The target was RNA 2',3'-cyclic phosphodiesterase from Glaciecola sp.

Target sequence: MRLFIGLGFSHQVLGQISTYRNKALLPDSKNVAVSNFHITLCFLGSIDNNRFHQLESLHEQLSQIQMQAFSLELDKSGYWAKPKIQFIAPSVEPLALINLQHTVQSVGLDLNFPIEKRPYRPHVTLQRKVNAPSVPLFQPNITCEFNTFSLYESVSGATGVKYIKRQTYPCAN

Starting minibinder sequence: SEPISASELRAILRAAQRGMTLSERLAAMRRLQKANVSDEAVGEIFDAGKKWTDEEENELIARIERAQ

Folding the sequences together gives this model.
Amino acid sequence: MRLFIGLGFSHQVLGQISTYRNKALLPDSKNVAVSNFHITLCFLGSIDNNRFHQLESLHEQLSQIQMQAFSLELDKSGYWAKPKIQFIAPSVEPLALINLQHTVQSVGLDLNFPIEKRPYRPHVTLQRKVNAPSVPLFQPNITCEFNTFSLYESVSGATGVKYIKRQTYPCAN
Amino acid sequence: SEPISASELRAILRAAQRGMTLSERLAAMRRLQKANVSDEAVGEIFDAGKKWTDEEENELIARIERAQ
């Protein structure tokens, strides 16, 4: 099973991101599915389906995280040539987001997940396999509020990659 | 150990195919561990990419029952 930890969006915010992409960027078959929009906090990599103790420890540690709620403004559009993605991102990264990311990453490192040591760059990927940058007609202005984070499984199928929300934190009693 | 019935095994297998939260999966894995189900069989039960026929389900269940 391939795992990552991330922030999902409400249906209303998913619609706002989709509308921004449709109005500001060139229409393309390279569009990310709207249901797959997210902000990654930490990629955990792959583990075998039978790793009970590693999964149990992950669930216990993520359940102990005391997340501070925060607001995020997605207010810039960008392109990264190496991964060939068009994205939107916040120009201001709230301290609560950076602290959450650091805490989640530390859990992954402590549990021996193969965590890449790169600077964290919060973003939402809008398009993939983009060979040249597209100049947006205008910058985004989308406000998001977060008070949970989720563990996702990435599952490859005949119709592409699907992100399945396996657990949301904090857990309901 | 607490042996697991064919009906409970089938229920777990079908629940895994419909989708489980991590919490539900951990509870099911604990139950399978108490029944001494092998790590290989546990890995097969939770293979998210596999579509199971009724024959494949019955074969896995029979293999697990023989091992109990």
């Amino acid at each position: 099973m391939r795992l990552f930890i991330g922030l999902g969006f409400s249906h209303q915010v998913l619609g706002q991101i989709s509308t921004y992409r449709n109005k500001a960027l060139l229409p393309d078959s390279k569009n990310v599915a709207v249901s797959n929009f997210h902000i990654t906090l930490c990629f955990l990599g792959s583990i075998d389906n039978n790793r009970f103790h590693q999964l149990e420890s992950l669930h216990e540690q993520l359940s102990q995280i005391q997340m501070q709620a925060f607001s995020l403004e997605l207010d810039k559009s960008g392109y990264w040539a190496k991964p060939k993605i068009q994205f939107i991102a916040p120009s201001v990264e709230p301290l609560a987001l950076i602290n959450l990311q650091h805490t989640v990453q530390s859990v992954g490192l402590d549990l021996n997940f193969p965590i890449e040591k790169r600077p964290y760059r919060p973003h939402v990927t809008l398009q993939r396999k983009v060979n040249a940058p597209s100049v947006p007609l205008f910058q985004p202005n989308i406000t998001c509020e977060f008070n949970t984070f989720s563990l996702y499984e990435s599952v490859s199928g005949a119709t592409g990659v699907k992100y399945i929300k396996r657990q949301t934190y904090p857990c309901a009693n | 150990s607490e042996p697991i019935s064919a009906s409970e095994l089938r229920a777990i297998l079908r629940a895994a195919q419909r989708g489980m939260t991590l919490s539900e999966r951990l509870a099911a894995m604990r139950r399978l561990q108490k029944a001494n189900v092998s790590d290989e069989a546990v890995g097969e039960i939770f293979d998210a990419g596999k579509k199971w026929t009724d024959e494949e389900e019955n074969e896995l269940i029979a293999r697990i029952e023989r091992a109990q």

All structures and outcomes described here were computed, and none was measured by experiment.

## Variant 1

The first replacements were L22->F + R25->Q. Binder L22 lay against target L55, H59 and Q167, while R25 touched target M1 and hydrogen-bonded to the N49 backbone. The predicted outcome was a loss of affinity.

F22 additionally reached target L58 and L151, and Q25 traded the arginine's contacts for a hydrogen bond to target R166. That trade may have cost more than the added packing returned, but neither replacement was isolated.

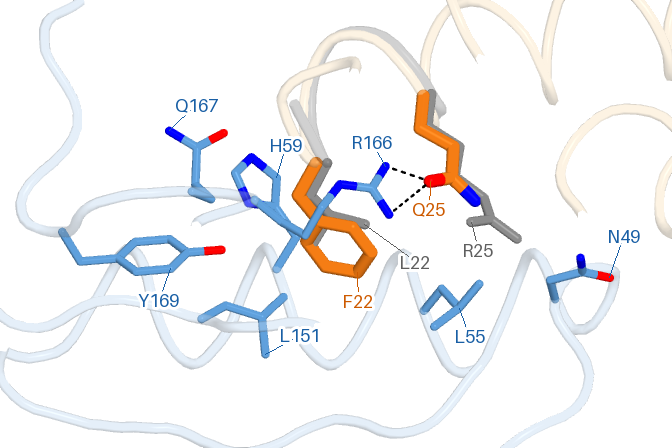
L22->F + R25->Q, with old side chains in gray, new ones in orange and target residues, including L55, H59 and R166, in blue. Each close-up shows one of several predicted models, with close polar atoms joined by dashes; a bond that most other predictions lack is treated as absent in the text.

## Variant 2

Q33->M + G49->R changed a helix 2 glutamine that grazed target F52 and H53, and a loop glycine without steady contact. Compared with the starting design, this binder showed a predicted gain in affinity, and both replacements were kept.

M33 settled against target F52, while binder R49 only brushed V155 and S156. Methionine plausibly suited the aromatic surface better than a polar amide, though either replacement could have contributed.

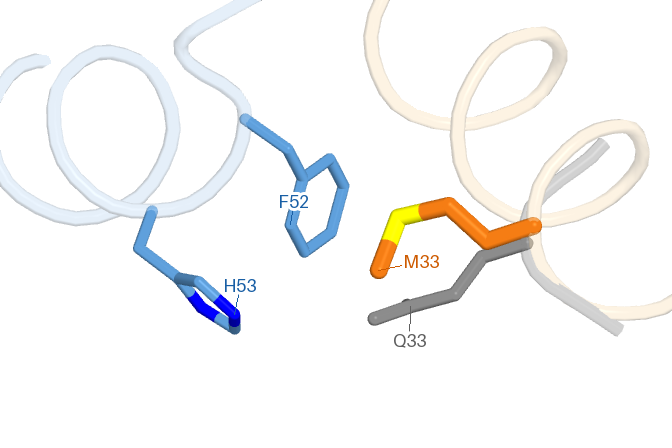
Q33->M beside target F52 and H53.

## Variant 3

M20->Y + A48->P altered two loop residues: M20, whose backbone bonded to target R166, and A48, which rested on target V155. After these replacements, modelled affinity was much lower.

Y20 kept the bond, and P48 touched target E153 as well as V155, so the contacts did not explain the loss.

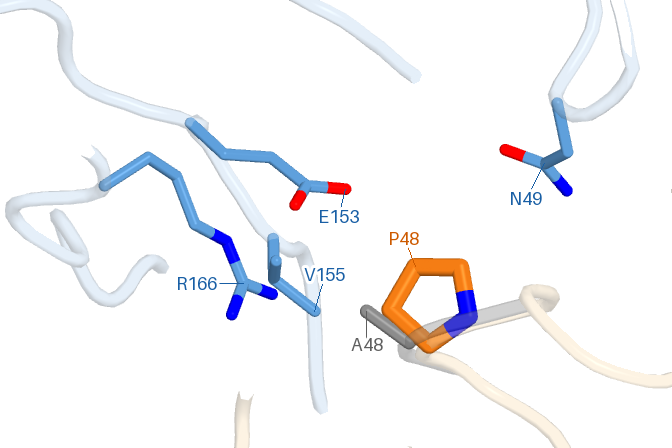
A48->P near target E153 and V155.

## Variant 4

In T21->V + R25->F, the loop threonine had skimmed target R166 and Q167, and the arginine had leaned on target M1. Recognition of the target was predicted to deteriorate sharply.

The binder could not be placed reliably. Two hydrophobic replacements may have fitted poorly beside the polar side chains there.

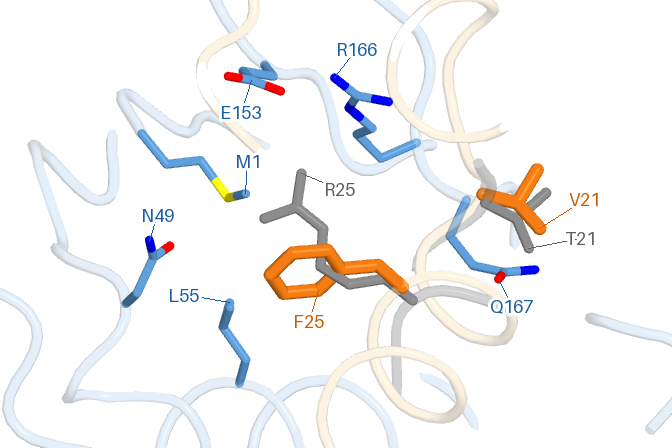
T21->V + R25->F with target M1, R166 and Q167.

## Variant 5

L22->V + A48->G shortened the binder side chains that met target L55, H59 and Q167, and target V155, respectively. Against the best design so far, computed binding was far weaker.

V22 kept its neighbours and binder S23 gained hydrogen bonds, but G48 left V155 and binder G43 lost its bond to target N49. Thinner packing and a looser loop were plausible causes.

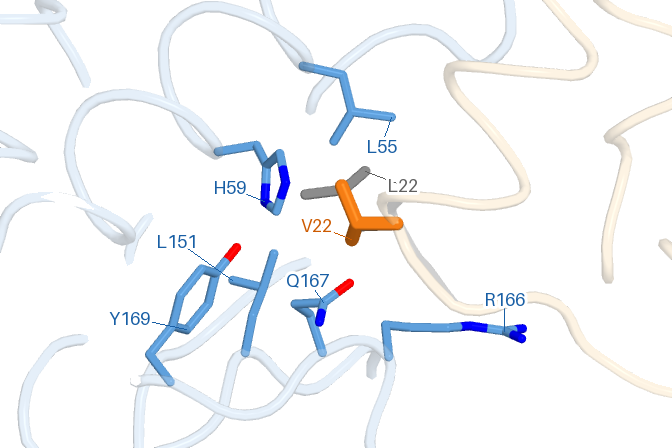
L22->V among target L55, H59, R166 and Q167.

## Variant 6

R25->Q + A48->P replaced the binder residues touching target M1 and V155. The prediction for this pair was reduced affinity.

Q25 hydrogen-bonded to target R166, and P48 met target E153 and V155. Both variants containing P48 lost ground, hinting that proline constrained the loop unfavorably, although it was never tried alone.

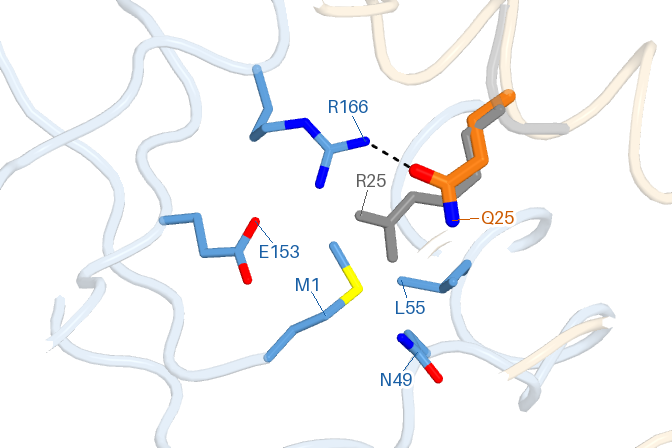
R25->Q with target M1, N49 and R166.

## Variant 7

Before D39->E + D47->I, the backbone of binder D39 in helix 3 bonded to target N50, and loop residue D47 grazed target N49. Relative to the best design so far, the variant showed a loss of predicted affinity.

Both contacts persisted, while binder F46 gained a bond to target N49 and binder R49 settled on V155. These contacts left the decline unexplained.

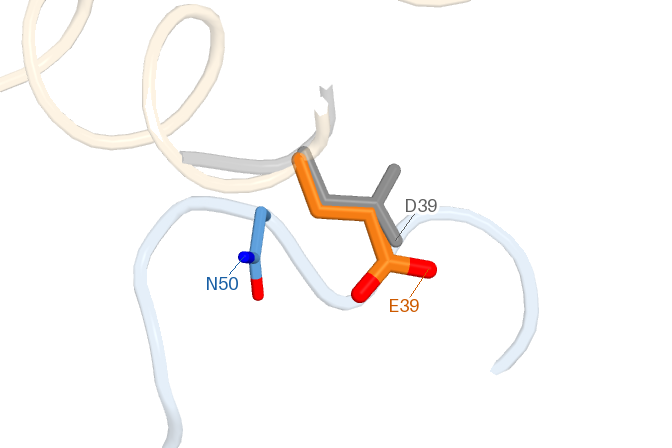
D39->E beside target N50.

## Variant 8

R30->H + M33->Y changed two helix 2 residues lying on target F52, with R30 also forming a salt bridge to target E56. With these replacements, expected affinity was lower.

H30 stayed on F52 without the salt bridge, and Y33 found no stable contact. Histidine, shorter and mostly neutral, was probably a poor substitute for arginine, and tyrosine may have been too rigid to fit as methionine had.

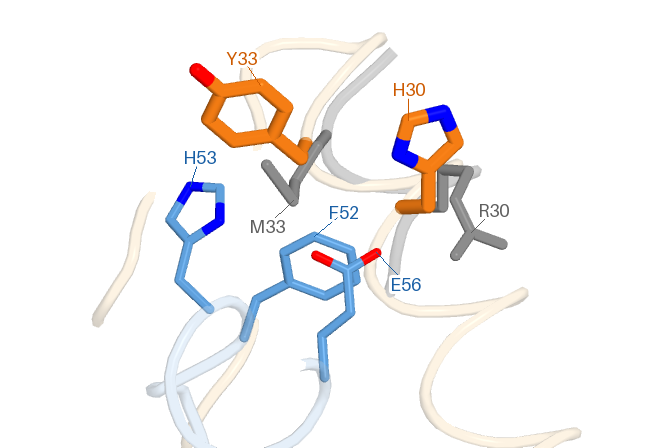
R30->H + M33->Y facing target F52, H53 and E56.

## Variant 9

R25->Q + R49->E removed two binder arginines, the first resting on target M1 and the second brushing target V155 and S156. Recognition was predicted to improve, and both replacements were carried forward.

Q25 made only glancing contacts, while E49 lay against V155 and hydrogen-bonded to the S156 backbone. Binder F46 gained a bond to target N49, and L22 stopped packing against target Q167. Since Q25 had appeared in two weaker variants, better loop anchoring seemed the likelier explanation, though it was not isolated.

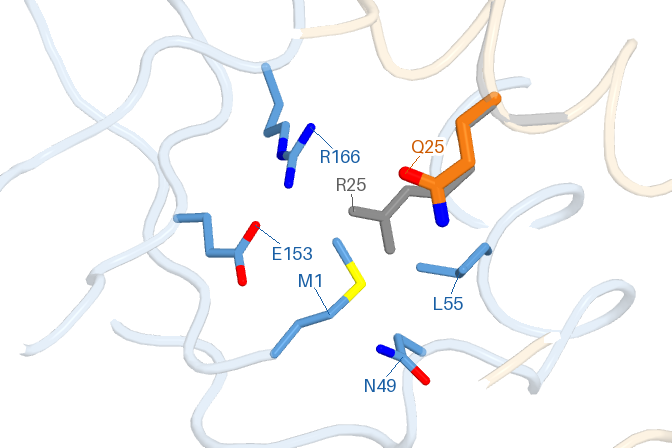
R25->Q near target M1, N49 and L55.

## Variant 10

Next came Q25->L + D39->P + E49->Y. Binder Q25 had skimmed target M1, N49 and L55, D39 had bonded to target N50, and E49 had held target V155 and S156. Modelled binding was far weaker than for the best design so far.

No dependable bound arrangement emerged. Proline might have disturbed helix 3, or the other replacements might have removed useful polar groups.

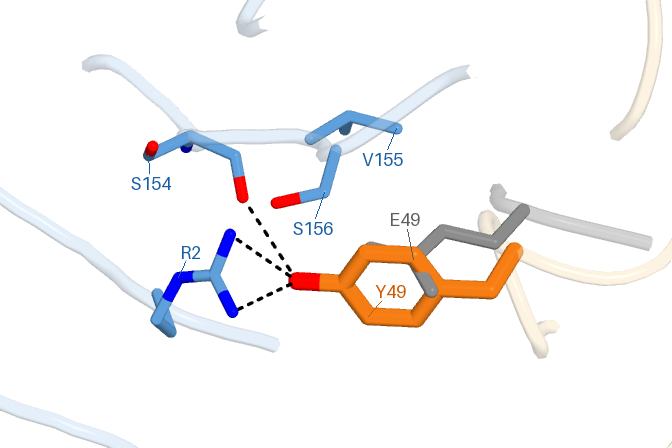
E49->Y with target R2, V155 and S156.

## Variant 11

Q25->L + L26->K + R30->Y altered helix 2. Q25 was only lightly engaged, L26 sat among target F52, L55, E56 and H59, and R30 met F52 and E56. The predicted result was a large loss of affinity.

The complex was too uncertain for contacts to be read. Placing a charged lysine against a largely hydrophobic patch while removing the salt bridge was a likely cause.

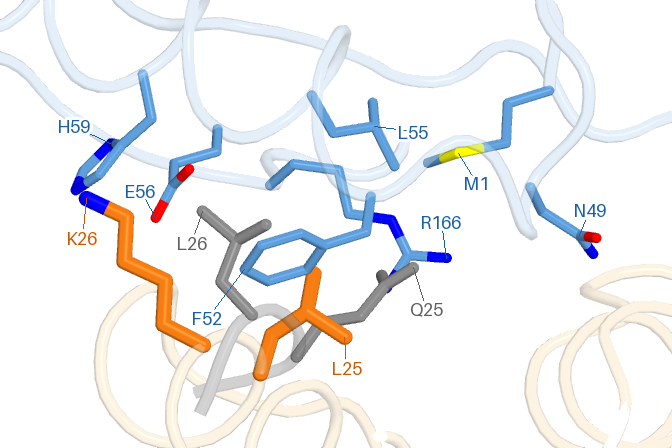
Q25->L + L26->K, laid onto the earlier design's pose, near target M1, F52, L55 and H59.

## Variant 12

In T21->P + M29->E + E49->L, binder T21 had grazed target R166 and Q167, M29 had covered target N50, F52 and L55, and E49 had held target V155 and S156. Compared with the best design so far, this binder showed a steep drop in computed affinity.

It had no trustworthy placement. Burying a carboxylate against F52 and L55 could have been costly, as could losing the hydrogen bond from E49.

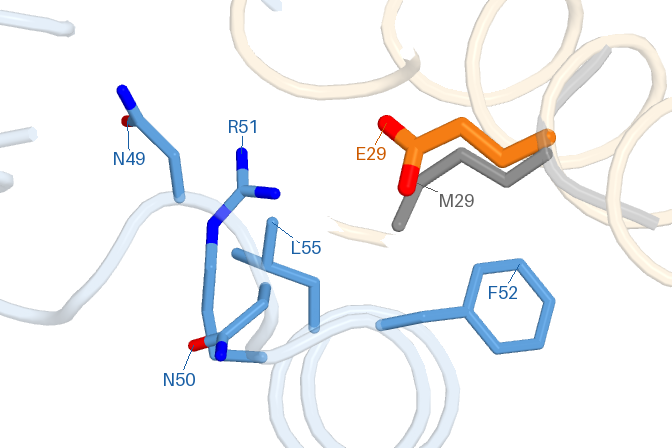
M29->E beside target N50, F52 and L55.

## Variant 13

T21->L + L22->M + G43->N followed. Binder T21 lay at the interface's edge, L22 touched target L55 and H59, and the G43 backbone bonded to target N49. After these replacements, predicted affinity was higher, and all three were kept.

L21 remained peripheral. M22 nestled against target L55, L151 and R166, retaining its backbone bonds. N43 added packing against target N50 and hydrogen bonds to the N49 and N50 backbone, while binder Q25, D39 and F46 also gained contacts. A flexible hydrophobic chain and an amide facing a polar loop may both have helped.

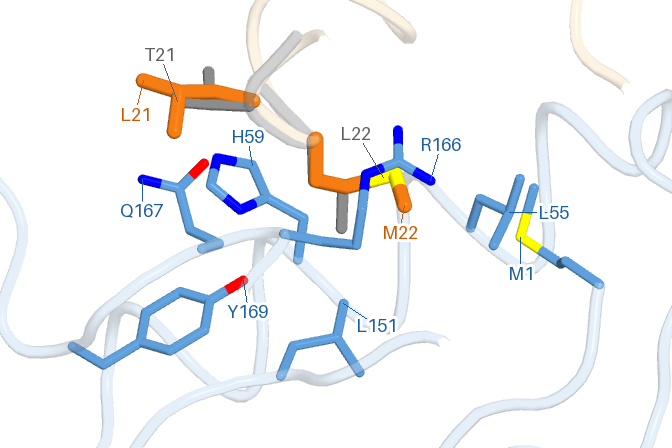
T21->L + L22->M with target L55, L151, R166 and Q167.

## Variant 14

M22->F + N43->S replaced the methionine on target L55, L151 and R166, and the asparagine on target N49 and N50. Predicted binding was about equivalent to that of the best design so far, which was retained.

F22 extended its packing to target L58, H59 and Q167, and S43 hydrogen-bonded to both target asparagines. Each position apparently accepted similar chemistry, unless opposing effects cancelled.

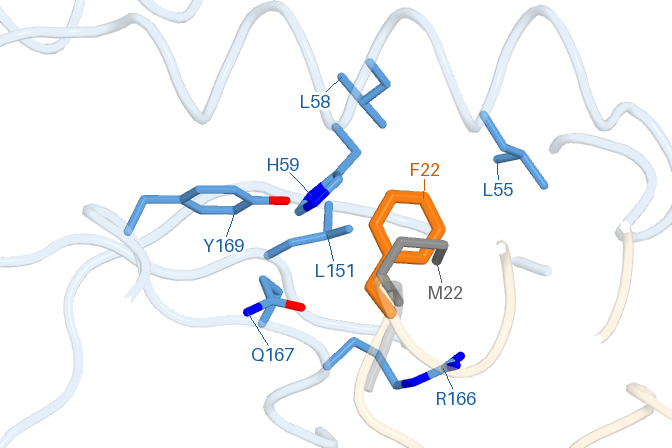
M22->F among target L55, L58, H59 and L151.

## Variant 15

L26->M + R30->M changed the leucine seated on target F52, L55, E56 and H59, and the arginine paired with E56. Recognition was expected to deteriorate greatly.

No reliable complex was obtained. Methionine could not supply the salt bridge, and may also have matched the leucine's site poorly.

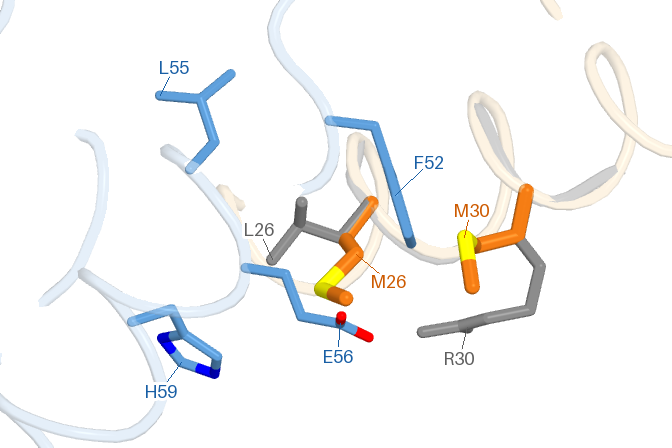
L26->M + R30->M, laid onto the earlier design's pose, with target F52, L55, E56 and H59.

## Variant 16

L26->I + R30->H replaced the same binder pair on the target helix bearing F52 and E56. The computed outcome was a large loss of affinity.

I26 kept target E56 and H59 but lost F52 and L55. H30 touched F52 and made a hydrogen bond to E56 in place of the salt bridge, and binder M22 lost its bond to target Q167. Isoleucine's branching near the backbone may have limited its reach, compounding the loss of charge pairing.

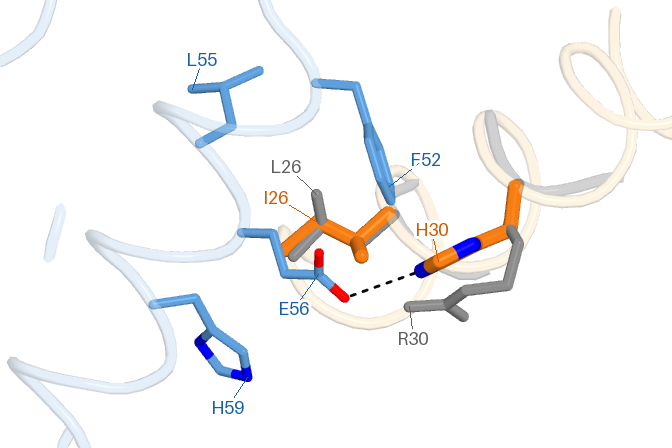
L26->I + R30->H against target F52, L55, E56 and H59.

## What the predictions favored

Variant 13 was the best overall, with predicted binding far better than the start. It carried T21->L + L22->M + R25->Q + Q33->M + G43->N + G49->E.

Final sequence: SEPISASELRAILRAAQRGMLMSEQLAAMRRLMKANVSDEAVNEIFDAEKKWTDEEENELIARIERAQ

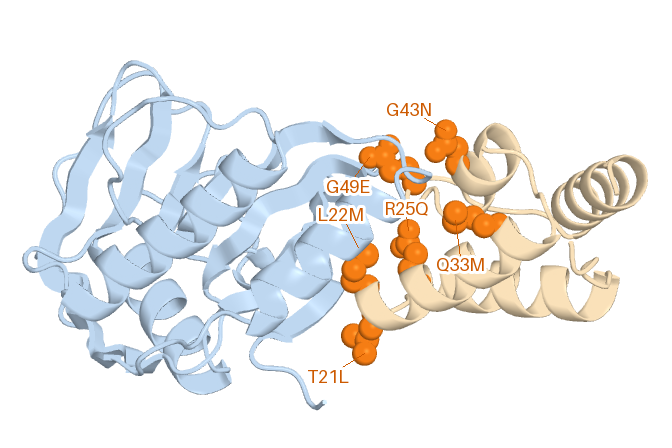
The final complex, with the target pale blue, the binder pale orange and side chains that differ from the start as orange spheres.

The predictions favored a hydrophobic face on binder helix 2 over target F52 and L55: leucine at 26, methionine at 29 and 33, and a large nonpolar residue at 22 reaching target L151. Beside these, binder R30 paired with target E56, while Q25 and the backbone around 22 bonded to the target strand at R166 and Q167.

On helix 3, they favored a small hydrogen-bonding side chain at 43, facing target N49 and N50 alongside binder D39, V42 and F46. In the following loop they favored alanine at 48 and glutamate at 49, which in the final model held target V155 and S156 and formed a salt bridge with target R2.

They disfavored variants that replaced binder L26 or R30, or introduced charge at 29, valine at 22, a hydrophobic residue at 25, or proline or glycine at 48. Every variant combined replacements, so these preferences for individual positions remained inferences.